# Substitutions in a minibinder against FlaF

The target was the flagellar biosynthesis regulatory protein FlaF from Ahrensia sp. R2A130.

Target sequence: MIMGQFGYAETNANSGKAARAGERALLRQSIDLLKLAKEQGTQSKAAVEAVYFTNRLWTAFIEDLGGEENRLEPTLRANLISIGISILRSTGRIREGDETAIDEIVEVSGIILDGLR

Starting binder sequence: MTKEKLKEFFKKNPKVLKILKRAYPELDEDELVELLLAAKELIEAGKLSESDFKKIIRFNVNNAESGDFSEEEIKESLEEFFDFFLNN

Predicted structure:
């Protein structure tokens, strides 16, 4: 379960490295699905799948970042939570037919992916 | 950049503060200041580009509730903030 992997992986330095690898893989999958959604159009089945996956990913990420057991620096946590909320709002724009929201999410997700290295 | 200098900027530019706080609704002013100071440190260390920083801030602002501000007012306020923040 994607949500379980995020929560499980944030326990120590070695788990932190594994958690970053898992988070990178999921974020890459979100980006790939969104790119396919752009190719097929915001009303396509691909767009429904991309929005669904992206929403579940970021909901899980935000929930984990907000947990009392999360050991990330408070400033980094707050920044990632805010980005996640913005992504969730942007997927709503995709459902409404706004193709530019796809490009925006892909761009920001790429910046986050680079930061997880 | 210092906490005091950034807080002084927000005091003189309350519209900028209001716009940024709407983009970061979980943060009070002190927390927002700390987030921005941390981002500045990353930029100075070469770990975050100025361009990527601007993209993130614009993304969060554009997806926030605009309230009483027009699109042009938001754009102008962000340019004023970036000019101050990235050059100090």
């Amino acid at each position: 379960m994607i949500m379980g992997q995020f929560g499980y992986a944030e326990t120590n330095a070695n788990s932190g490295k594994a958690a970053r690898a898992g988070e990178r893989a999921l974020l890459r999958q979100s980006i790939d699905l969104l790119k396919l959604a752009k190719e097929q159009g915001t009303q396509s089945k691909a767009a429904v799948e991309a929005v669904y996956f992206t929403n579940r990913l970021w909901t899980a990420f935000i929930e984990d970042l907000g947990g009392e057991e999360n050991r990330l620096e408070p400033t980094l946590r707050a920044n990632l939570i805010s980005i996640g909320i913005s992504i969730l709002r942007s997927t709503g724009r995709i459902r409404e037919g706004d193709e530019t929201a796809i490009d925006e999410i892909v761009e920001v997700s790429g910046i986050i992916l680079d930061g997880l290295r | 950049m210092t906490k005091e200098k950034l807080k002084e900027f927000f005091k003189k530019n309350p519209k900028v503060l209001k716009i940024l706080k709407r983009a970061y609704p979980e943060l009070d002013e002190d927390e927002l200041v700390e987030l921005l100071l941390a981002a500045k440190e990353l930029i100075e260390a070469g770990k975050l580009s100025e361009s990527d920083f601007k993209k993130i801030i614009r993304f969060n602002v554009n997806n926030a509730e605009s309230g009483d501000f027009s699109e042009e007012e938001i754009k102008e306020s962000l340019e004023e903030f970036f000019d101050f923040f990235l050059n100090n």

Every structure and outcome here was computed, and none comes from a binding experiment.

## Design 1: Lys55Tyr and Asn63Asp

Two substitutions in the binder's fourth helix made Lys55 aromatic and Asn63 acidic. The starting binder, the first incumbent, could not be placed reliably on FlaF, so neither old residue had known partners. The pair came out behind in the prediction. Its placement was also uncertain, leaving no contacts to explain why.

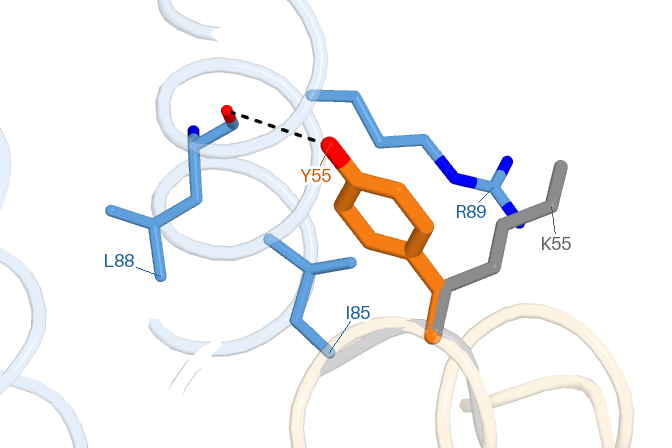
Lys55Tyr near target Ile85, Leu88 and Arg89, with the old binder laid onto the new pose (old side chain gray, new orange, target residues blue). The close-ups each come from a single predicted structure, whose polar contacts are dashed; the description keeps to bonds found in a majority of the models.

## Design 2: Leu27Glu and Phe59His

A loop leucine became negatively charged, and a phenylalanine in the fourth helix became a smaller, more polar ring. Neither had established contacts. The design fell behind the incumbent in the prediction and found no dependable position. Both substitutions removed hydrophobic surface, but their effects could not be separated.

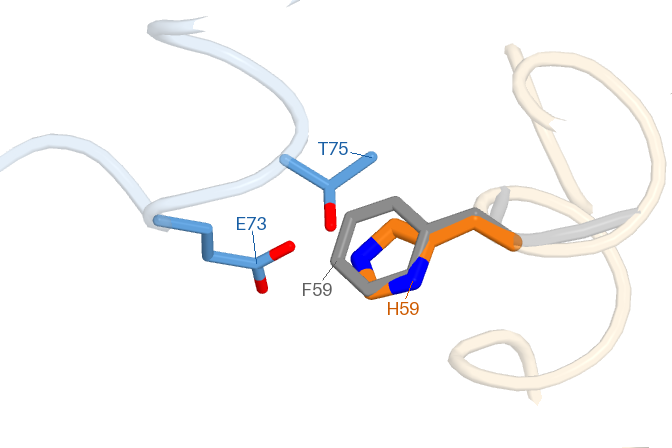
Phe59His near target Glu73 and Thr75, with the old binder superimposed on the new pose.

## Design 3: Phe59Ile

Here Phe59 alone was replaced, by a branched aliphatic residue. The prediction put this design behind, again without a trustworthy pose. Keeping the position hydrophobic was apparently not enough.

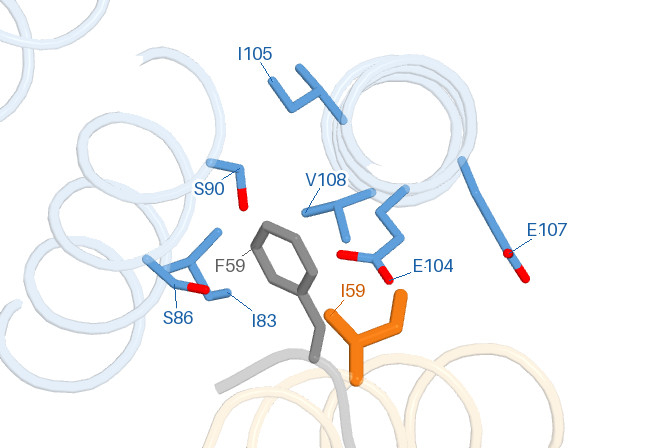
Phe59Ile with target Ile83, Ser86, Ser90, Glu104, Ile105, Glu107 and Val108.

## Design 4: Lys55Ser

The long, positive Lys55, whose partners were still unknown, was shortened to a neutral serine. The incumbent stayed ahead in the prediction. The variant's docking remained unresolved, so the loss could not be traced to any contact.

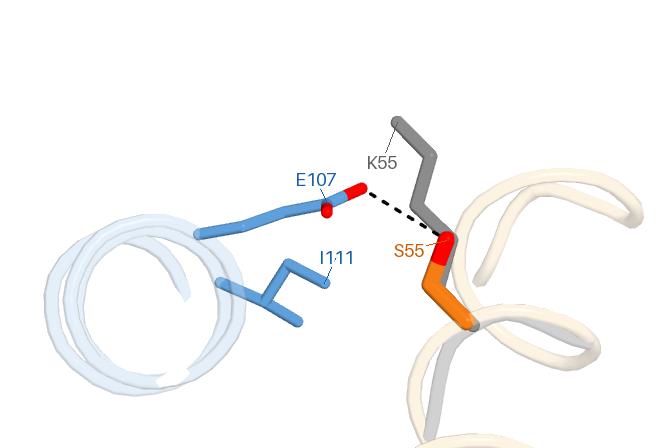
Lys55Ser with target Glu107 and Ile111.

## Design 5: Leu35Phe

In the binder's third helix, Leu35, also without assigned contacts, gave way to a bulkier aromatic residue. This came out behind in the prediction. The added hydrophobic surface did not settle the binder on the target.

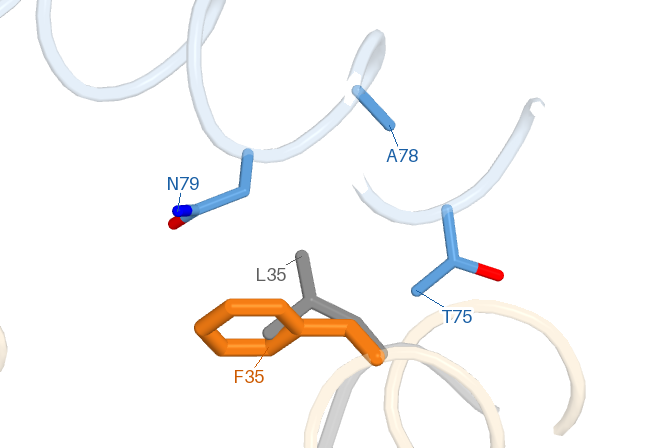
Leu35Phe beside target Thr75, Ala78 and Asn79.

## Design 6: Asp52Thr

Threonine removed a negative charge from the fourth helix, where Asp52 had no identifiable partner. The computed outcome was worse than the incumbent's. With both poses in doubt, the cause stayed open.

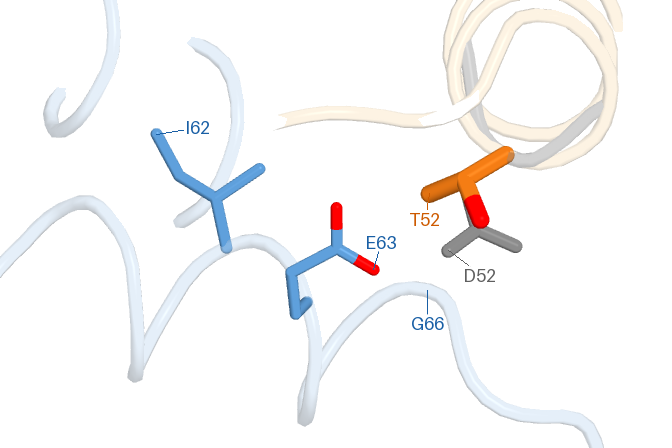
Asp52Thr near target Ile62, Glu63 and Gly66, with the old binder overlaid on the new pose.

## Design 7: Phe59Tyr

This substitution kept the ring of Phe59 and added a hydroxyl. Even so modest a change came out behind in the prediction, and no reliable pose emerged to show where the hydroxyl lay.

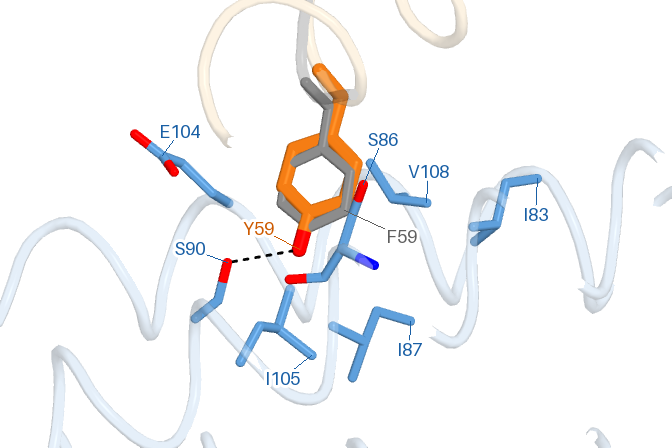
Phe59Tyr among target Ile83, Ser86, Ile87, Ser90, Glu104, Ile105 and Val108.

## Design 8: Asn63Ser

Serine kept binder position 63 polar but shortened its reach. The design trailed the incumbent in the prediction. Neither side chain had contacts firm enough to suggest a reason.

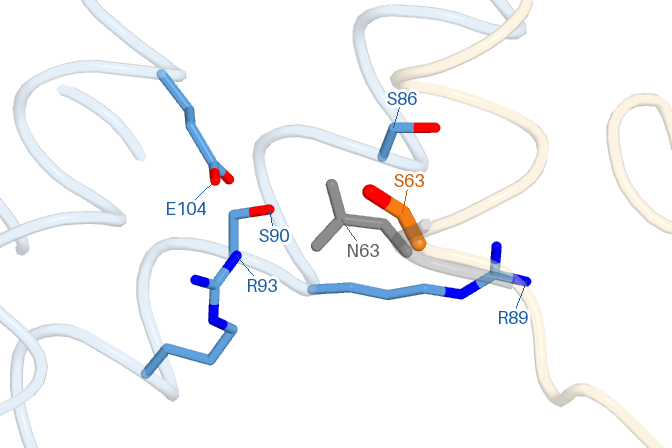
Asn63Ser with target Ser86, Arg89, Ser90, Arg93 and Glu104.

## Design 9: Leu27His and Phe59Tyr

Histidine replaced the loop's Leu27 while tyrosine again replaced Phe59, both still without known partners. The pair finished behind in the prediction, with its placement unsettled. Tyrosine had already lost alone, and histidine did not rescue it.

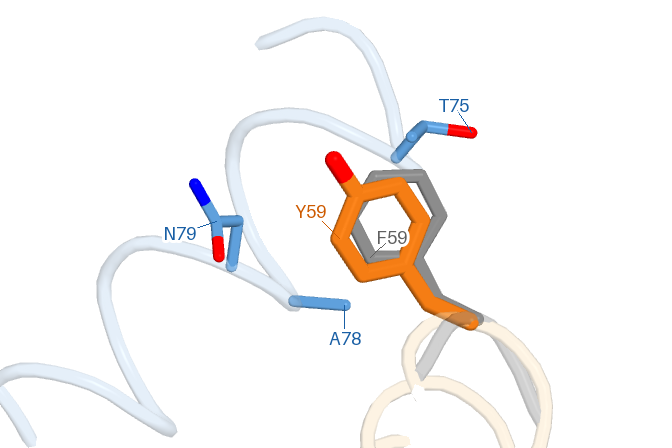
Phe59Tyr near target Thr75, Ala78 and Asn79, with the old binder laid onto the new pose.

## Design 10: Ala39Gln

Ala39, a small residue in the third helix with no defined contacts, became a longer side chain ending in an amide. The design came out far ahead in the prediction and became the incumbent.

The binder now had a credible pose, in which Gln39 formed a hydrogen bond with target Asn79. Amides can both donate and accept hydrogen bonds, whereas alanine's methyl group can do neither. Because such bonds depend on direction, this one may have helped fix the binder's orientation.

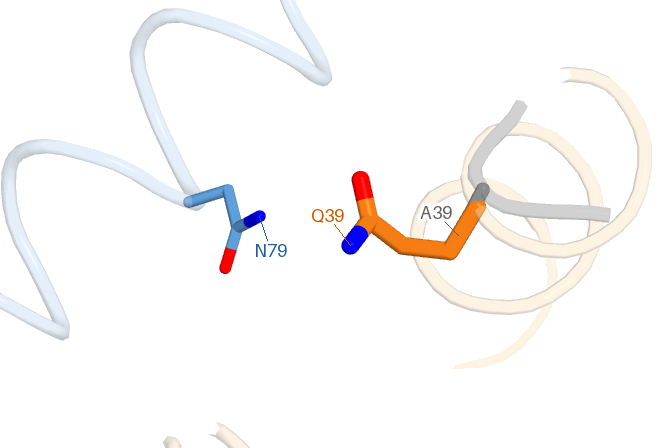
Ala39Gln beside target Asn79.

## Design 11: Glu34Tyr

With Gln39 carried forward, tyrosine replaced Glu34, a third-helix residue that only grazed target Thr75. The modelled interface deteriorated sharply.

Tyr34 did rest against Thr75, and binder Leu35 shifted from target Ala78 to Thr75. However, the Gln39 bond to Asn79 disappeared, as did the packing of binder Asn63 against target Ser90. Accommodating the ring probably displaced the binder, gaining a local contact at the expense of more useful ones.

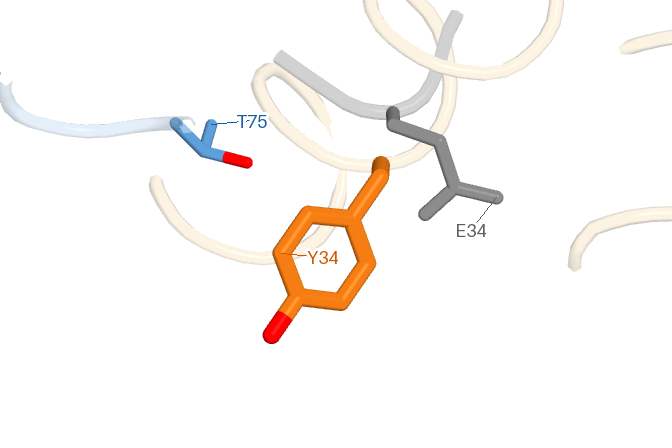
Glu34Tyr beside target Thr75.

## Design 12: Pro25Ser

Serine replaced Pro25, a binder loop residue with no lasting contact with FlaF. This design came out ahead in the prediction, so Ser25 joined Gln39 in the incumbent.

Serine made no persistent contact either, so the interface did not explain the gain. Proline restricts the backbone, and removing it may have let the loop sit more comfortably.

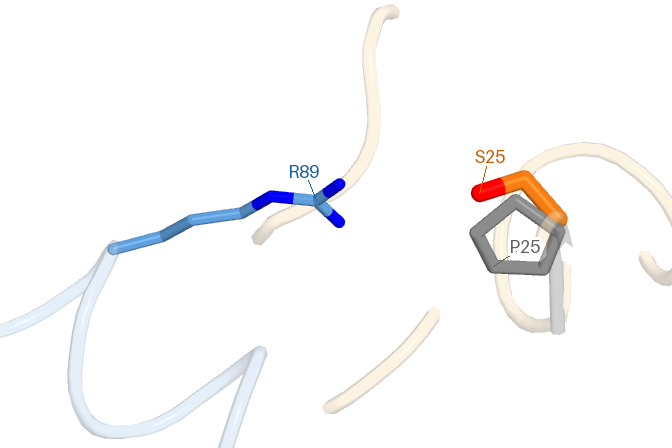
Pro25Ser near target Arg89.

## Design 13: Glu34Trp and Asn60Val

Tryptophan replaced Glu34, which brushed target Thr75, and valine replaced fourth-helix Asn60, which hydrogen-bonded to target Ser86. The prediction placed the pair far behind.

Trp34 found no regular partner. Val60 leaned on target Ile83, but its side chain could not bond to Ser86. Binder Glu26 lost both its hydrogen bond and its packing with target Ser82, and Leu35 again moved from Ala78 to Thr75. The lost polar contacts plausibly mattered, although neither substitution was tested alone.

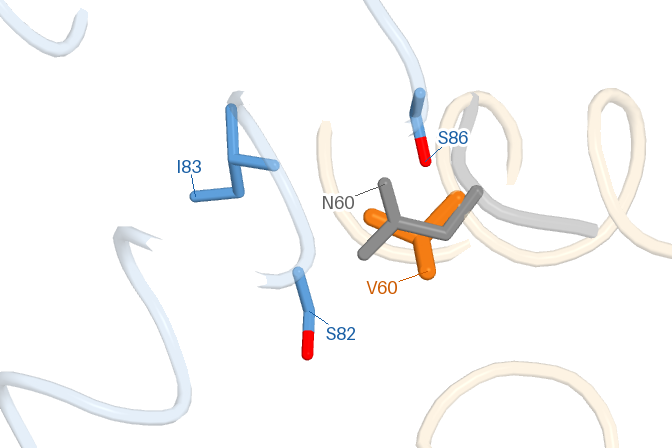
Asn60Val with target Ser82, Ile83 and Ser86.

## Design 14: Phe59Leu

Leucine replaced Phe59, whose ring in the incumbent nestled among target Ser86, Ile87, Ser90, Glu104, Ile105 and Val108. The design came out far behind in the prediction.

The binder no longer had a well-defined position. Phenylalanine's broad, flat ring probably bridged these helical stretches of FlaF in a way that leucine could not. A need for both that shape and a nonpolar surface would also fit the earlier losses with isoleucine, histidine and tyrosine, though their poses were uncertain.

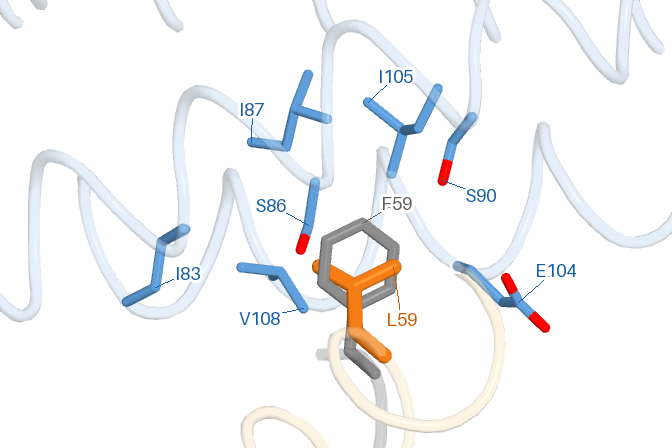
Phe59Leu among target Ile83, Ser86, Ile87, Ser90, Glu104, Ile105 and Val108.

## Design 15: Leu35Phe and Phe59Leu

These substitutions exchanged two residues between the binder's helices. Leu35 had lain against target Ala78 and Asn79, and Phe59 had occupied the site around Ile87 and Val108. The result was a large predicted setback.

Reliable docking was lost again. Phe59Leu alone had been enough to do that, and a ring at position 35 did not compensate.

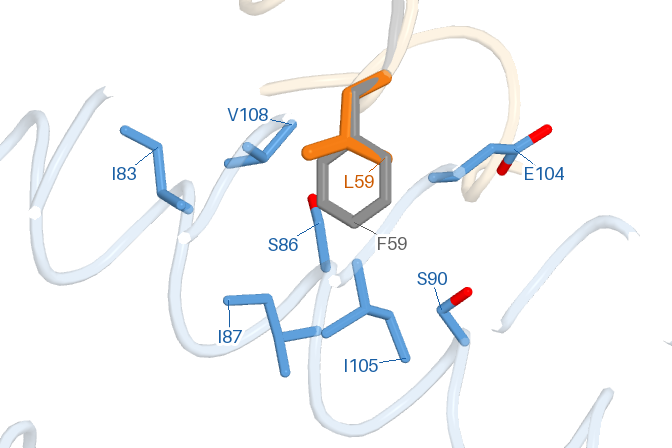
Phe59Leu with target Ile83, Ser86, Ile87, Ser90, Glu104, Ile105 and Val108, with the variant laid onto the earlier design's pose.

## Design 16: Leu35Arg and Ala38Leu

Two third-helix residues were enlarged: Leu35, which touched target Ala78 and Asn79, and Ala38, which touched Thr75. The modelled interface deteriorated greatly.

Arg35 stayed against Ala78 and hydrogen-bonded to its backbone and to target Ser82, while Leu38 kept the Thr75 contact. Position 35 lost Asn79, however, and binder Glu26 stopped packing against Ser82. Crowding, or partial burial of arginine's charge, may have outweighed the new bonds. Neither substitution could be blamed individually.

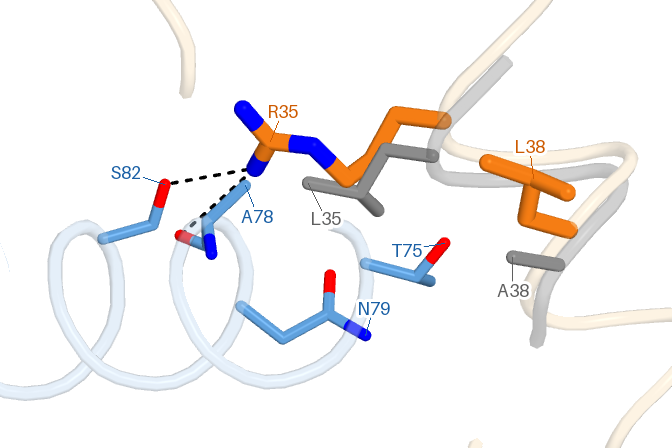
Leu35Arg and Ala38Leu with target Thr75, Ala78, Asn79 and Ser82.

## Design 17: Glu26Asn and Leu35Val

Both substitutions shortened a side chain. The loop's Glu26 had packed against and hydrogen-bonded to target Ser82, and Leu35 had contacted Ala78 and Asn79. The modelled interface improved, and both were kept.

Asn26 preserved the interactions with Ser82 and also reached target Ile85. Val35 sat against Thr75 and Asn79, while binder Ala38 lost Thr75. A neutral amide may suit the neighborhood of Ile85 better than a charge, and compact valine may fit where larger residues crowd. The gain belonged to the pair.

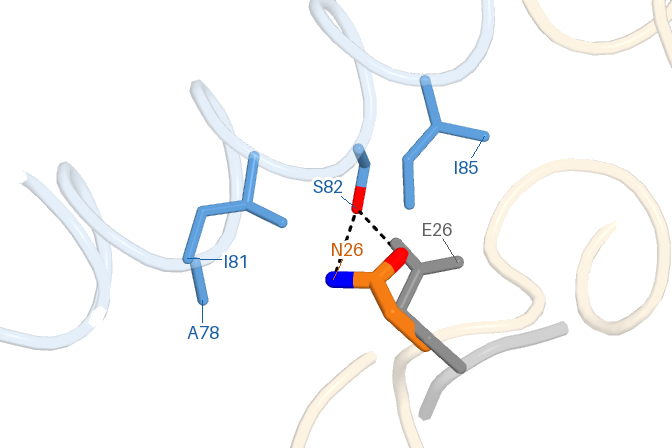
Glu26Asn with target Ala78, Ile81, Ser82 and Ile85.

## What the predictions favor against FlaF

Design 17 was the best overall, carrying Pro25Ser, Glu26Asn, Leu35Val and Ala39Gln. It came out far ahead of the start in the prediction, with a confidently modelled interface.

Final binder sequence: MTKEKLKEFFKKNPKVLKILKRAYSNLDEDELVEVLLAQKELIEAGKLSESDFKKIIRFNVNNAESGDFSEEEIKESLEEFFDFFLNN

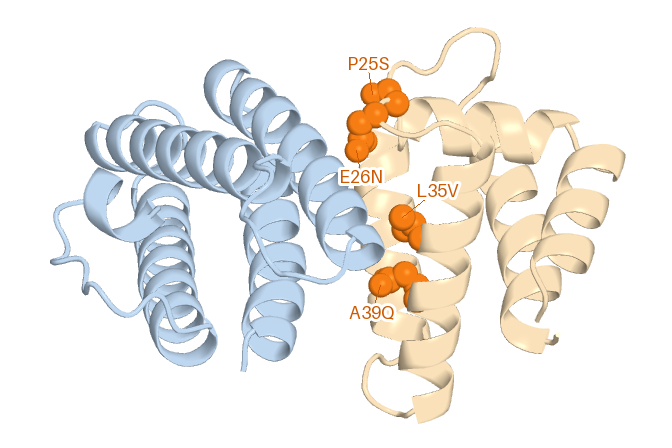
The final complex, with the target pale blue, the binder pale orange and side chains that differ from the start as orange spheres.

The predictions favored a hydrophobic anchor on FlaF's helices, supported by polar contacts. Binder position 59 needed phenylalanine, set among target Ser86, Ile87, Ser90, Glu104, Ile105 and Val108. Nearby, binder Ile56 met target Ile83 and Ile111, Asp52 lay against Ile111, and Lys55 touched Ile111 while forming a salt bridge with Glu107.

Neutral amides supplied the hydrogen bonds: binder Gln39 to target Asn79, Asn26 to Ser82, Asn60 to Ser86 and Asn63 to Arg93. Of these, Gln39 had the clearest support, having produced a large predicted gain alone. Binder Tyr24 added packing against Ser82. The best design also had a compact hydrophobic residue at 35 and serine rather than proline at 25.

The predictions argued against replacing Phe59 and against large aromatics at binder position 34. With less certainty, they discouraged extra bulk at 35 and 38 and the substitutions tried at 27, 52, 55, 60 and 63. New contacts did not ensure a predicted gain when existing ones were lost with them.